Engineer: The target is the phage gp6-like head-tail connector protein from Bacillota.

Target sequence: MKISDVTIDDLKEYAHVYHNEDDKLFTSILAAGKSYIKGYTGLSIEKMDELEDITIVLFVLSNEMYDNRTFSVQDDKVNFVVKSILDMHSINLL

Starting minibinder: GEEKDYGRLVDIYIEVKEELVEINEDYSPRTKKSARILLRLMRKKLKKLDPETQRRILKRNVLNAIAVAENMGPVGSSVRRRLKEIEEALDQ

Co-folded model of the target and the binder:
Amino acid sequence: MKISDVTIDDLKEYAHVYHNEDDKLFTSILAAGKSYIKGYTGLSIEKMDELEDITIVLFVLSNEMYDNRTFSVQDDKVNFVVKSILDMHSINLL
Amino acid sequence: GEEKDYGRLVDIYIEVKEELVEINEDYSPRTKKSARILLRLMRKKLKKLDPETQRRILKRNVLNAIAVAENMGPVGSSVRRRLKEIEEALDQ
Repeated sequence: MKISDVTIDDLKEYAHVYHNEDDKLFTSILAAGKSYIKGYTGLSIEKMDELEDITIVLFVLSNEMYDNRTFSVQDDKVNFVVKSILDMHSINLL
Repeated sequence: GEEKDYGRLVDIYIEVKEELVEINEDYSPRTKKSARILLRLMRKKLKKLDPETQRRILKRNVLNAIAVAENMGPVGSSVRRRLKEIEEALDQ
């Protein structure tokens, strides 16, 4: 699945959410997750769509935001495996 | 060659990170499952890289993982020691 094809229904299924009461939060989470990944890596959306592991990263970040009832990514709380993947794709960052 | 065989260090590093994922009390079972998938994909990607790029990425990731293990306190001390052994091997 390409990251640009991810919908809030995909995020809800990953999080085991089967009601619609949090749809506005999921919309914000989806935007925040993509923005964080793009800002961290410096990749274009077209490049991100080529990377299946980047899509998995979005699901992990989104579920963590939902569990914490937030729509912002706290860099110091990001899963260390997620950071490892993002770092690998951000070869120009030191 | 034995002198610059980073493929084995990639395998050891991924195994150590898998252990670090499993001992993390803050990760839900779903998070641990996704992290295992990410580590499998990372292993595949790292093994396709040229040796210099492998070393550079391993060094950066090992240093970050040492910091993570230190923040876990005593539960992370065995993992931290193993990561330092990898770091030393990379510095040869």

Analyst: Every structure here, and every gain, loss or neutral effect, is a computational estimate rather than a measurement.

Engineer: The first round puts L38D and L46F into the binder's second helix. What happens?

Analyst: The pair is predicted to be severely damaging and is dropped. Binder L38 originally nestles among target D53, I56, V57, V81 and I85, while L46 touches target M88. The variant has no reliable modelled placement. Burying a negative charge in a mostly hydrophobic pocket beside D53 is a plausible cause, though L46F could contribute.

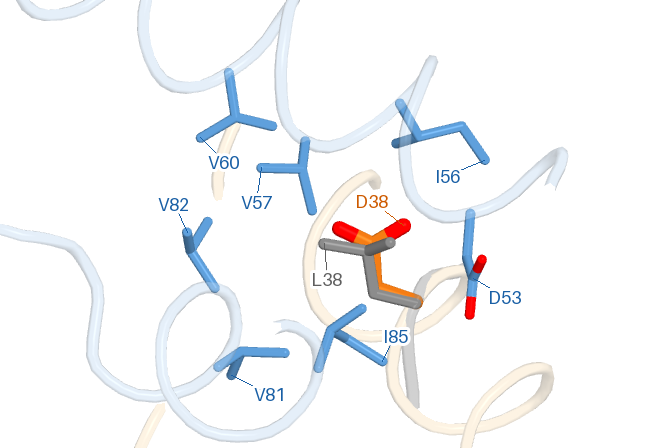
L38D laid onto the earlier design's pose near target D53, I56, V57, V81 and I85, with the old side chain gray, the new one orange and target residues blue. Throughout, dashed lines are the polar contacts of just the one model drawn; some don't hold up in repeat predictions, and the text doesn't count them.

Engineer: What about L41M, in the same helix?

Analyst: It is predicted to be advantageous and becomes the best design so far. Leucine contacts only target D53, whereas methionine also reaches E52 and I56. Its longer, flexible chain may cover the pocket's edge better, even though binder R30 loses a hydrogen bond to target N63.

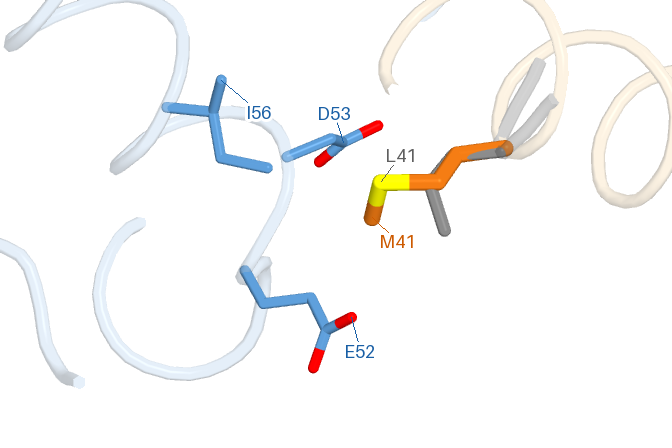
L41M with target E52, D53 and I56.

Engineer: And I37L, a turn away?

Analyst: The prediction is that it is tolerated, with no real gain, so I37 stays. Isoleucine only grazes target I56. Leucine rests against it more fully, but that apparently matters little.

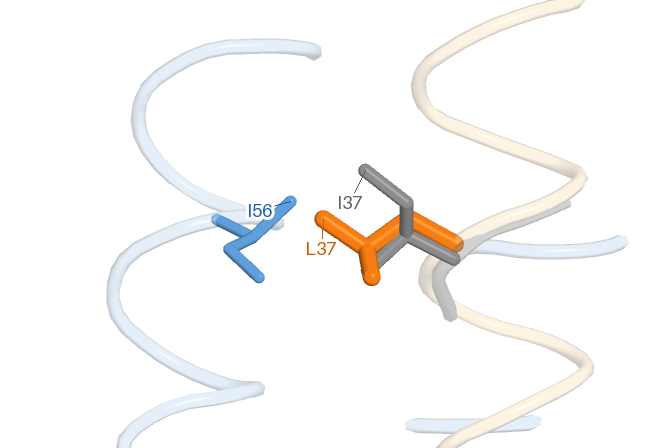
I37L with target I56.

Engineer: Suppose I37L comes with L38P, plus R60Q and V68A in the third helix.

Analyst: That combination is predicted to be severely damaging and is discarded. Beforehand, binder L38 fills its pocket, R60 lies against target D87, and V68 against target F80. Afterwards, no dependable complex emerges. I suspect the proline, which disrupts helices and would remove the leucine's packing, but this round doesn't isolate it.

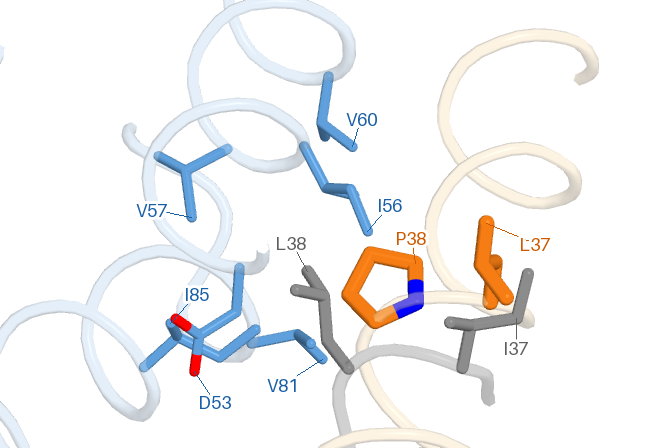
L38P and I37L with target D53, I56, V57, V81 and I85.

Engineer: How does A35S fare in the second helix?

Analyst: This change is predicted to be advantageous and is carried forward. Serine keeps alanine's contact with target V81 and adds a hydrogen bond to target N79. A small hydroxyl seems to suit this spot, where a polar partner lies beside a hydrophobic one.

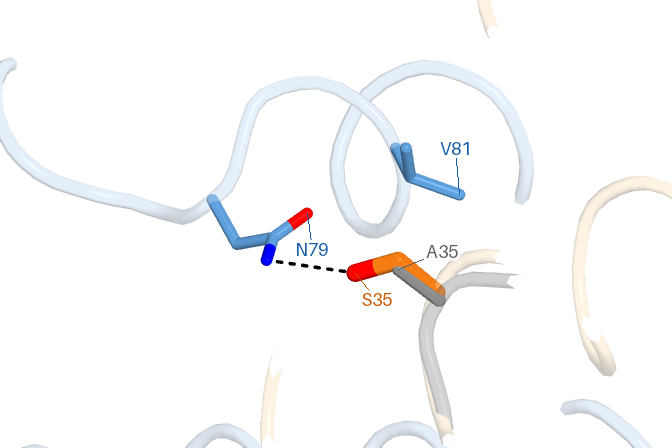
A35S with target N79 and V81.

Engineer: What does L38F do alone?

Analyst: Heavy damage is predicted, so leucine stays. With phenylalanine, the binder has no trustworthy position on the target. The ring is hydrophobic, but probably too bulky and rigid for the space between target I56, V57, V81 and I85.

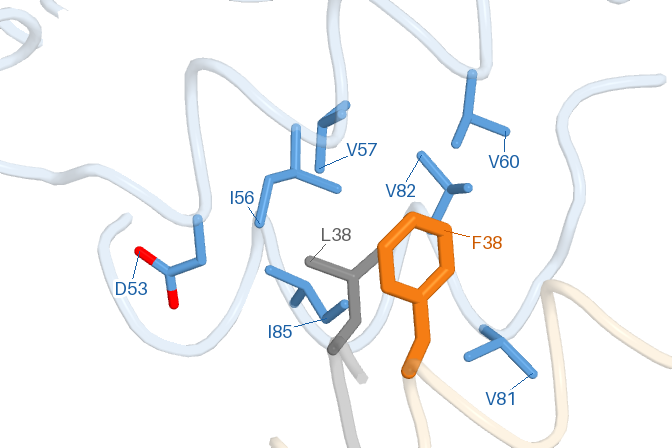
L38F with target D53, I56, V57, V81 and I85.

Engineer: And L38V together with K45R, further along that helix?

Analyst: They are predicted to be severely damaging, and neither is kept. Binder K45 normally forms a salt bridge with target D53 and touches M88 and H89, but the variant's placement is too uncertain to assign contacts. Arginine preserves the charge, so the likelier problem is that the shorter valine underfills the leucine's pocket.

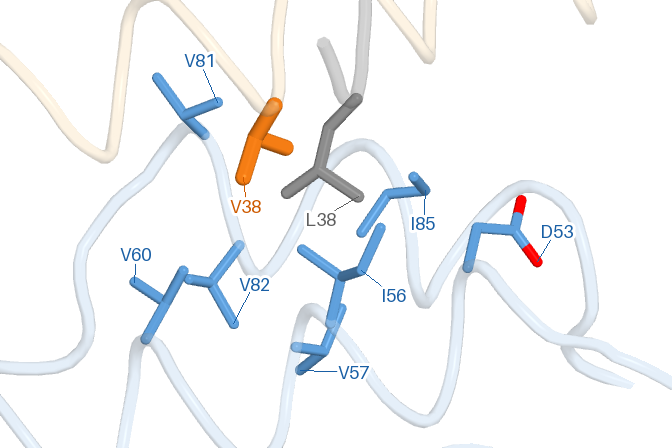
L38V with target D53, I56, V57, V81 and I85.

Engineer: Next come Y27M, in the loop before the second helix, and T31I, within that helix.

Analyst: Together they are predicted to be advantageous, and both join the best design so far. Methionine stays against target F80, giving up tyrosine's contact with N79 and its hydrogen bond to the F80 backbone. Threonine only skims target E64 and N79, whereas isoleucine settles against V60, N63 and E64. Binder R60 also gains a salt bridge with target D87. Fuller nonpolar packing may explain the benefit, though the changes can't be credited separately.

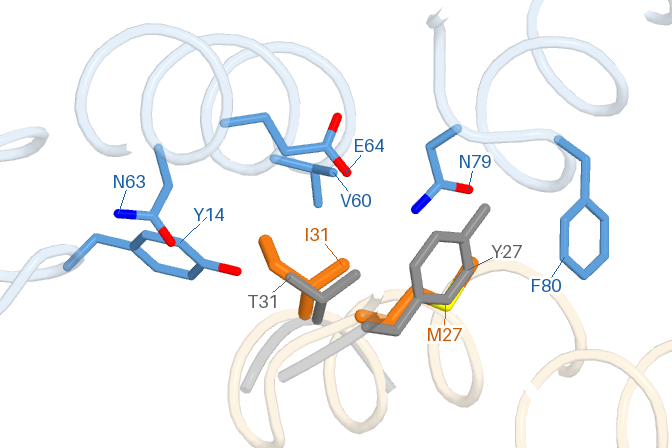
T31I and Y27M with target V60, N63, E64, N79 and F80.

Engineer: What about N61H in the third helix?

Analyst: It is predicted to be tolerated, without improvement, so N61 remains. Asparagine's hydrogen bond to target S84 gives way to histidine resting on that serine, and binder R60 loses its salt bridge. Neither polar link looks essential.

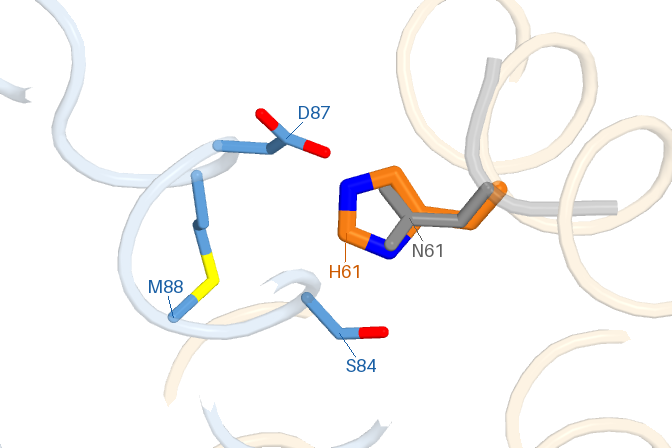
N61H with target S84, D87 and M88.

Engineer: Now take N24D, in the loop after the first helix, with I57V, R60Q and V68A in the third.

Analyst: The set is predicted to be advantageous and is adopted whole. Binder position 24 only brushes target F80 either way. Valine at 57 engages target M88 and I91, where isoleucine hardly reached M88. Q60 trades the D87 salt bridge for contact with I91. A68 has no consistent hold on F80, and binder S35 loses its hydrogen bond. The third helix may sit better near M88 and I91, but no single change can claim that. R60Q and V68A now look less likely to have caused the earlier collapse with L38P.

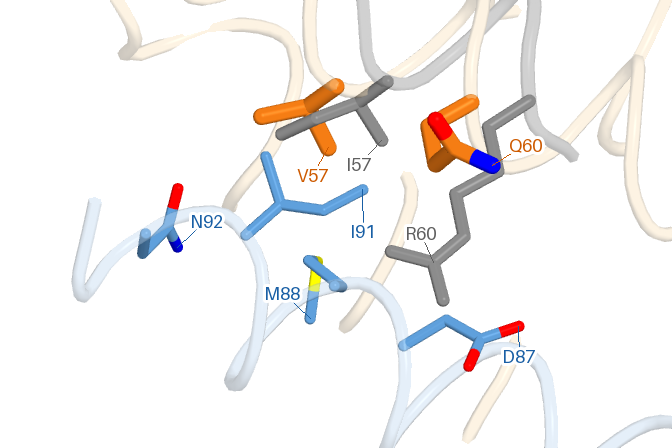
I57V and R60Q with target D87, M88 and I91.

Engineer: What does K45R do by itself?

Analyst: Alone, it is predicted to be tolerated but offers no edge, so lysine stays. Arginine keeps the salt bridge with target D53 and the M88 contact, and adds H89. Either positive side chain seems to serve, which strengthens the suspicion against L38V in their earlier pairing.

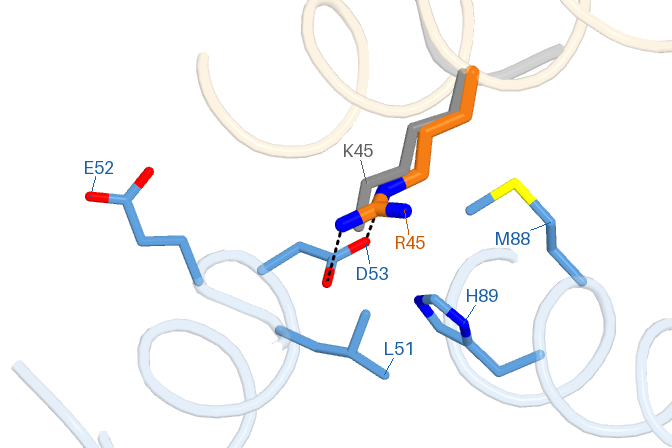
K45R with target D53, M88 and H89.

Engineer: And M42L, in the second helix?

Analyst: That one is predicted to be damaging and is left behind. Methionine spans target S84, I85 and M88, while leucine misses S84. Binder K45 and V57 also lose touch with M88. The branched side chain probably fits less well and unsettles its neighbours.

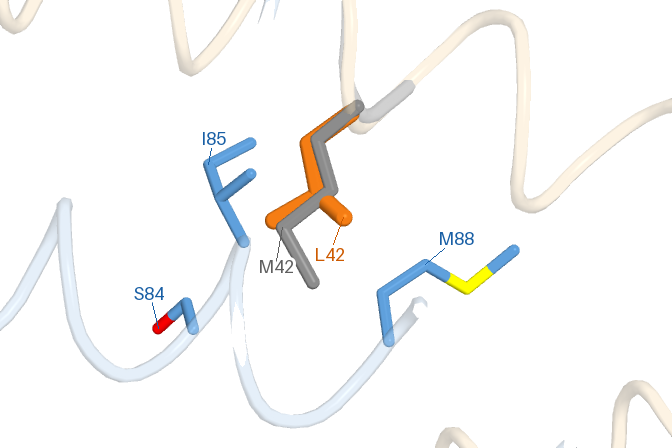
M42L with target S84, I85 and M88.

Engineer: How about R30Q, near the start of that helix?

Analyst: The predictions call it tolerated and essentially neutral, so R30 is retained. Glutamine keeps the packing against target Y14 and the hydrogen bond to its backbone, but loses arginine's contacts with A15 and H16, including the H16 hydrogen bond. That extra reach appears dispensable.

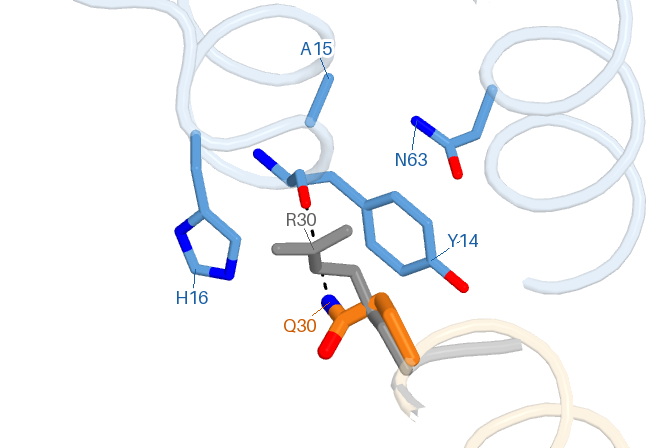
R30Q with target Y14, A15 and H16.

Engineer: What happens with L38I?

Analyst: It is predicted to be damaging, though less so than the other variants at this position, and is not kept. Isoleucine still meets target I56, V57, V81 and I85 but loses D53, and binder M41 slips off I56. Since the two side chains are isomers, the pocket seems to select for shape as well as size.

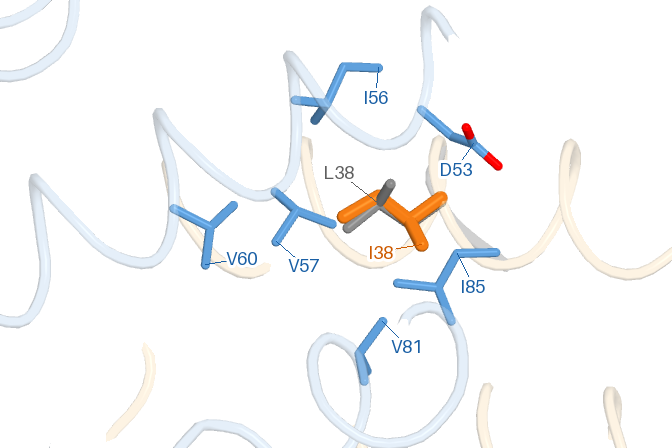
L38I with target D53, I56, V57, V81 and I85.

Engineer: Suppose R30V is paired with M41R.

Analyst: The predicted effect is damaging, so both are set aside. Valine touches target Y14 and hydrogen-bonds to it through its own backbone, but loses A15 and H16. R41 forms salt bridges with target E52 and D53 while giving up methionine's I56 contact. Binder V57 and Q60 both leave target I91, with Q60 moving to L93. The new charge pairs may not repay the lost packing, but either change could be responsible.

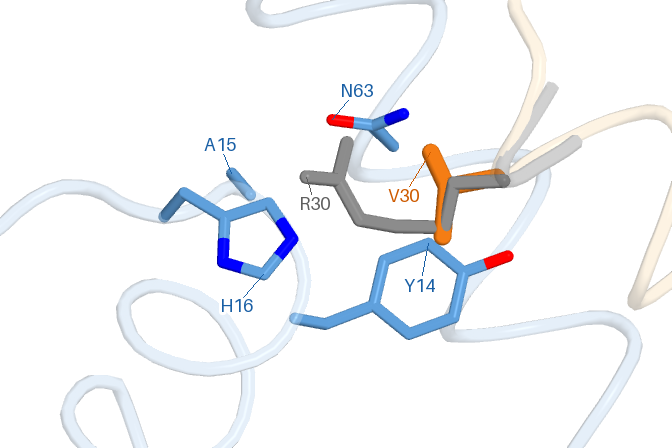
R30V with target Y14, A15 and H16.

Engineer: And N61R?

Analyst: Arginine there is predicted to be damaging, so asparagine stays. In the best design so far, N61 only lightly touches target S84, D87 and M88. R61 presses against D87 and M88, and binder S35 and K45 gain hydrogen bonds to target N79 and H89. However, binder V57 loses M88 and I91, and K17 loses its bond to target S84. Histidine was accommodated, so perhaps the longer arginine crowds out useful packing.

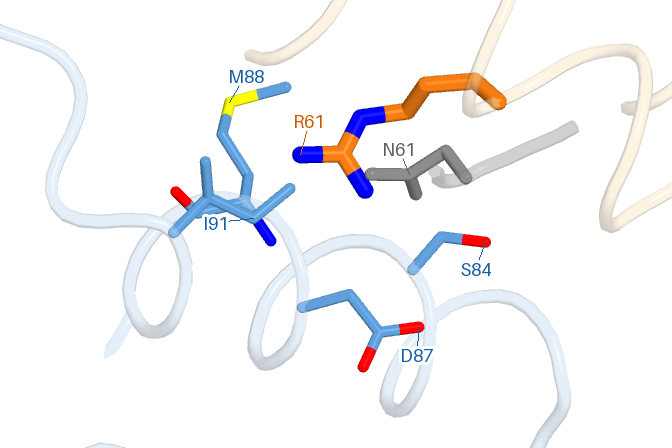
N61R with target S84, D87, M88 and I91.

Engineer: What about K17A and L20F in the first helix?

Analyst: These are predicted to be advantageous, and both are carried forward. Each position still touches target F80, although alanine cannot make lysine's hydrogen bond to S84. Elsewhere, binder S35 regains its bond to target N79, the R30 backbone bonds to Y14, and Q60 shifts from I91 to D87. Binder M41 loses I56, and R30 stops packing against H16. An aromatic partner may suit F80, with alanine making room, but neither change is tested alone.

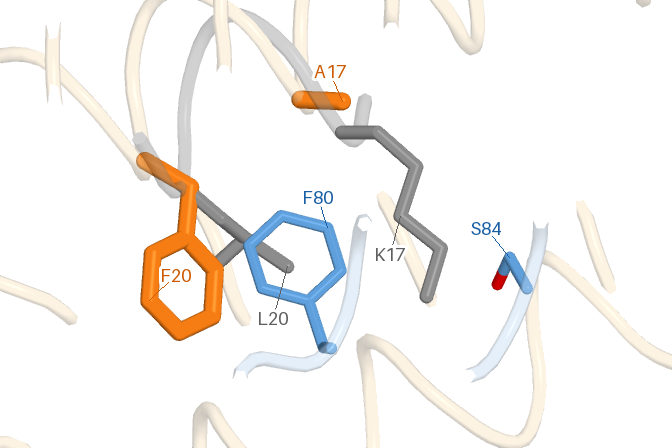
K17A and L20F with target F80 and S84.

Engineer: And K45R with L49M, in the loop after the second helix?

Analyst: The pair is predicted to be tolerated, with no net benefit, and is not adopted. R45 preserves lysine's salt bridge with target D53 and its M88 contact. M49 reaches M88, which L49 does not steadily touch, but binder L46 loses it. One contact seemingly just replaces another.

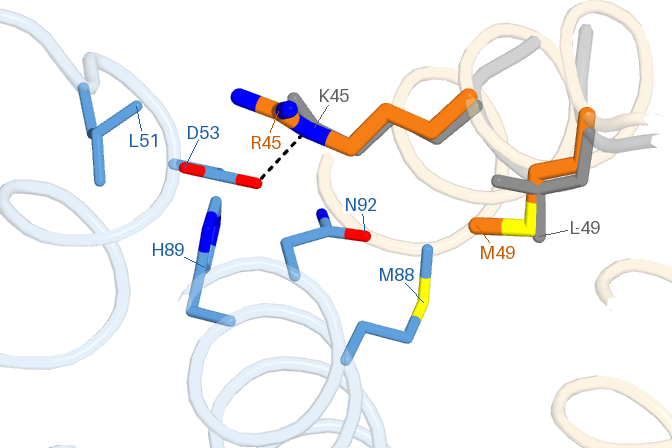
K45R and L49M with target D53, M88 and H89.

Engineer: Which design comes out best overall?

Analyst: The one carrying K17A, L20F, N24D, Y27M, T31I, A35S, L41M, I57V, R60Q and V68A. It is predicted to be far better than the start, with a confidently modelled interface.

Final sequence: GEEKDYGRLVDIYIEVAEEFVEIDEDMSPRIKKSSRILLRMMRKKLKKLDPETQRRVLKQNVLNAIAAAENMGPVGSSVRRRLKEIEEALDQ

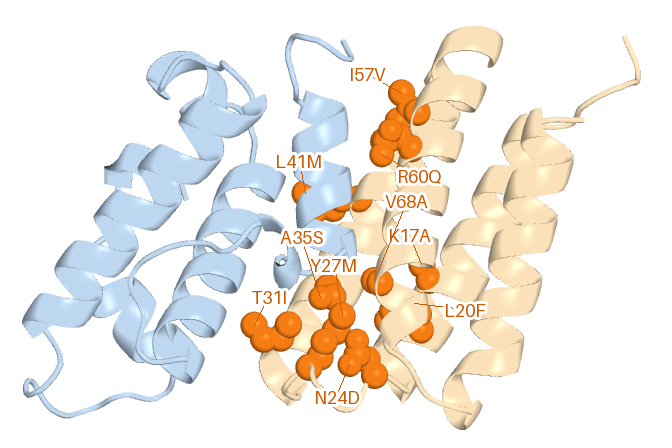
The whole final complex, with the target pale blue, the binder pale orange and side chains that differ from the start as orange spheres.

Engineer: So what does this target want from a binder?

Analyst: Above all, the predictions favor leucine at binder position 38, in the pocket formed by target D53, I56, V57, V81 and I85. Around it, they favor flexible methionines at 41 and 42, and lysine or arginine at 45 facing target D53.

They also favor nonpolar cover for target F80, supplied by binder A17, F20, V21 and M27, and for target M88, supplied by binder M42, L46 and V57. Binder I31 extends the packing to target V60. Polar groups fit where partners await: serine at 35 for target N79, and S34 with arginine or glutamine at 30 for target Y14.

The predictions argue against replacing L38, even with isoleucine, and against leucine at 42 or arginine at 61. Extra salt bridges or hydrogen bonds are not expected to help reliably when they come at the cost of close hydrophobic packing.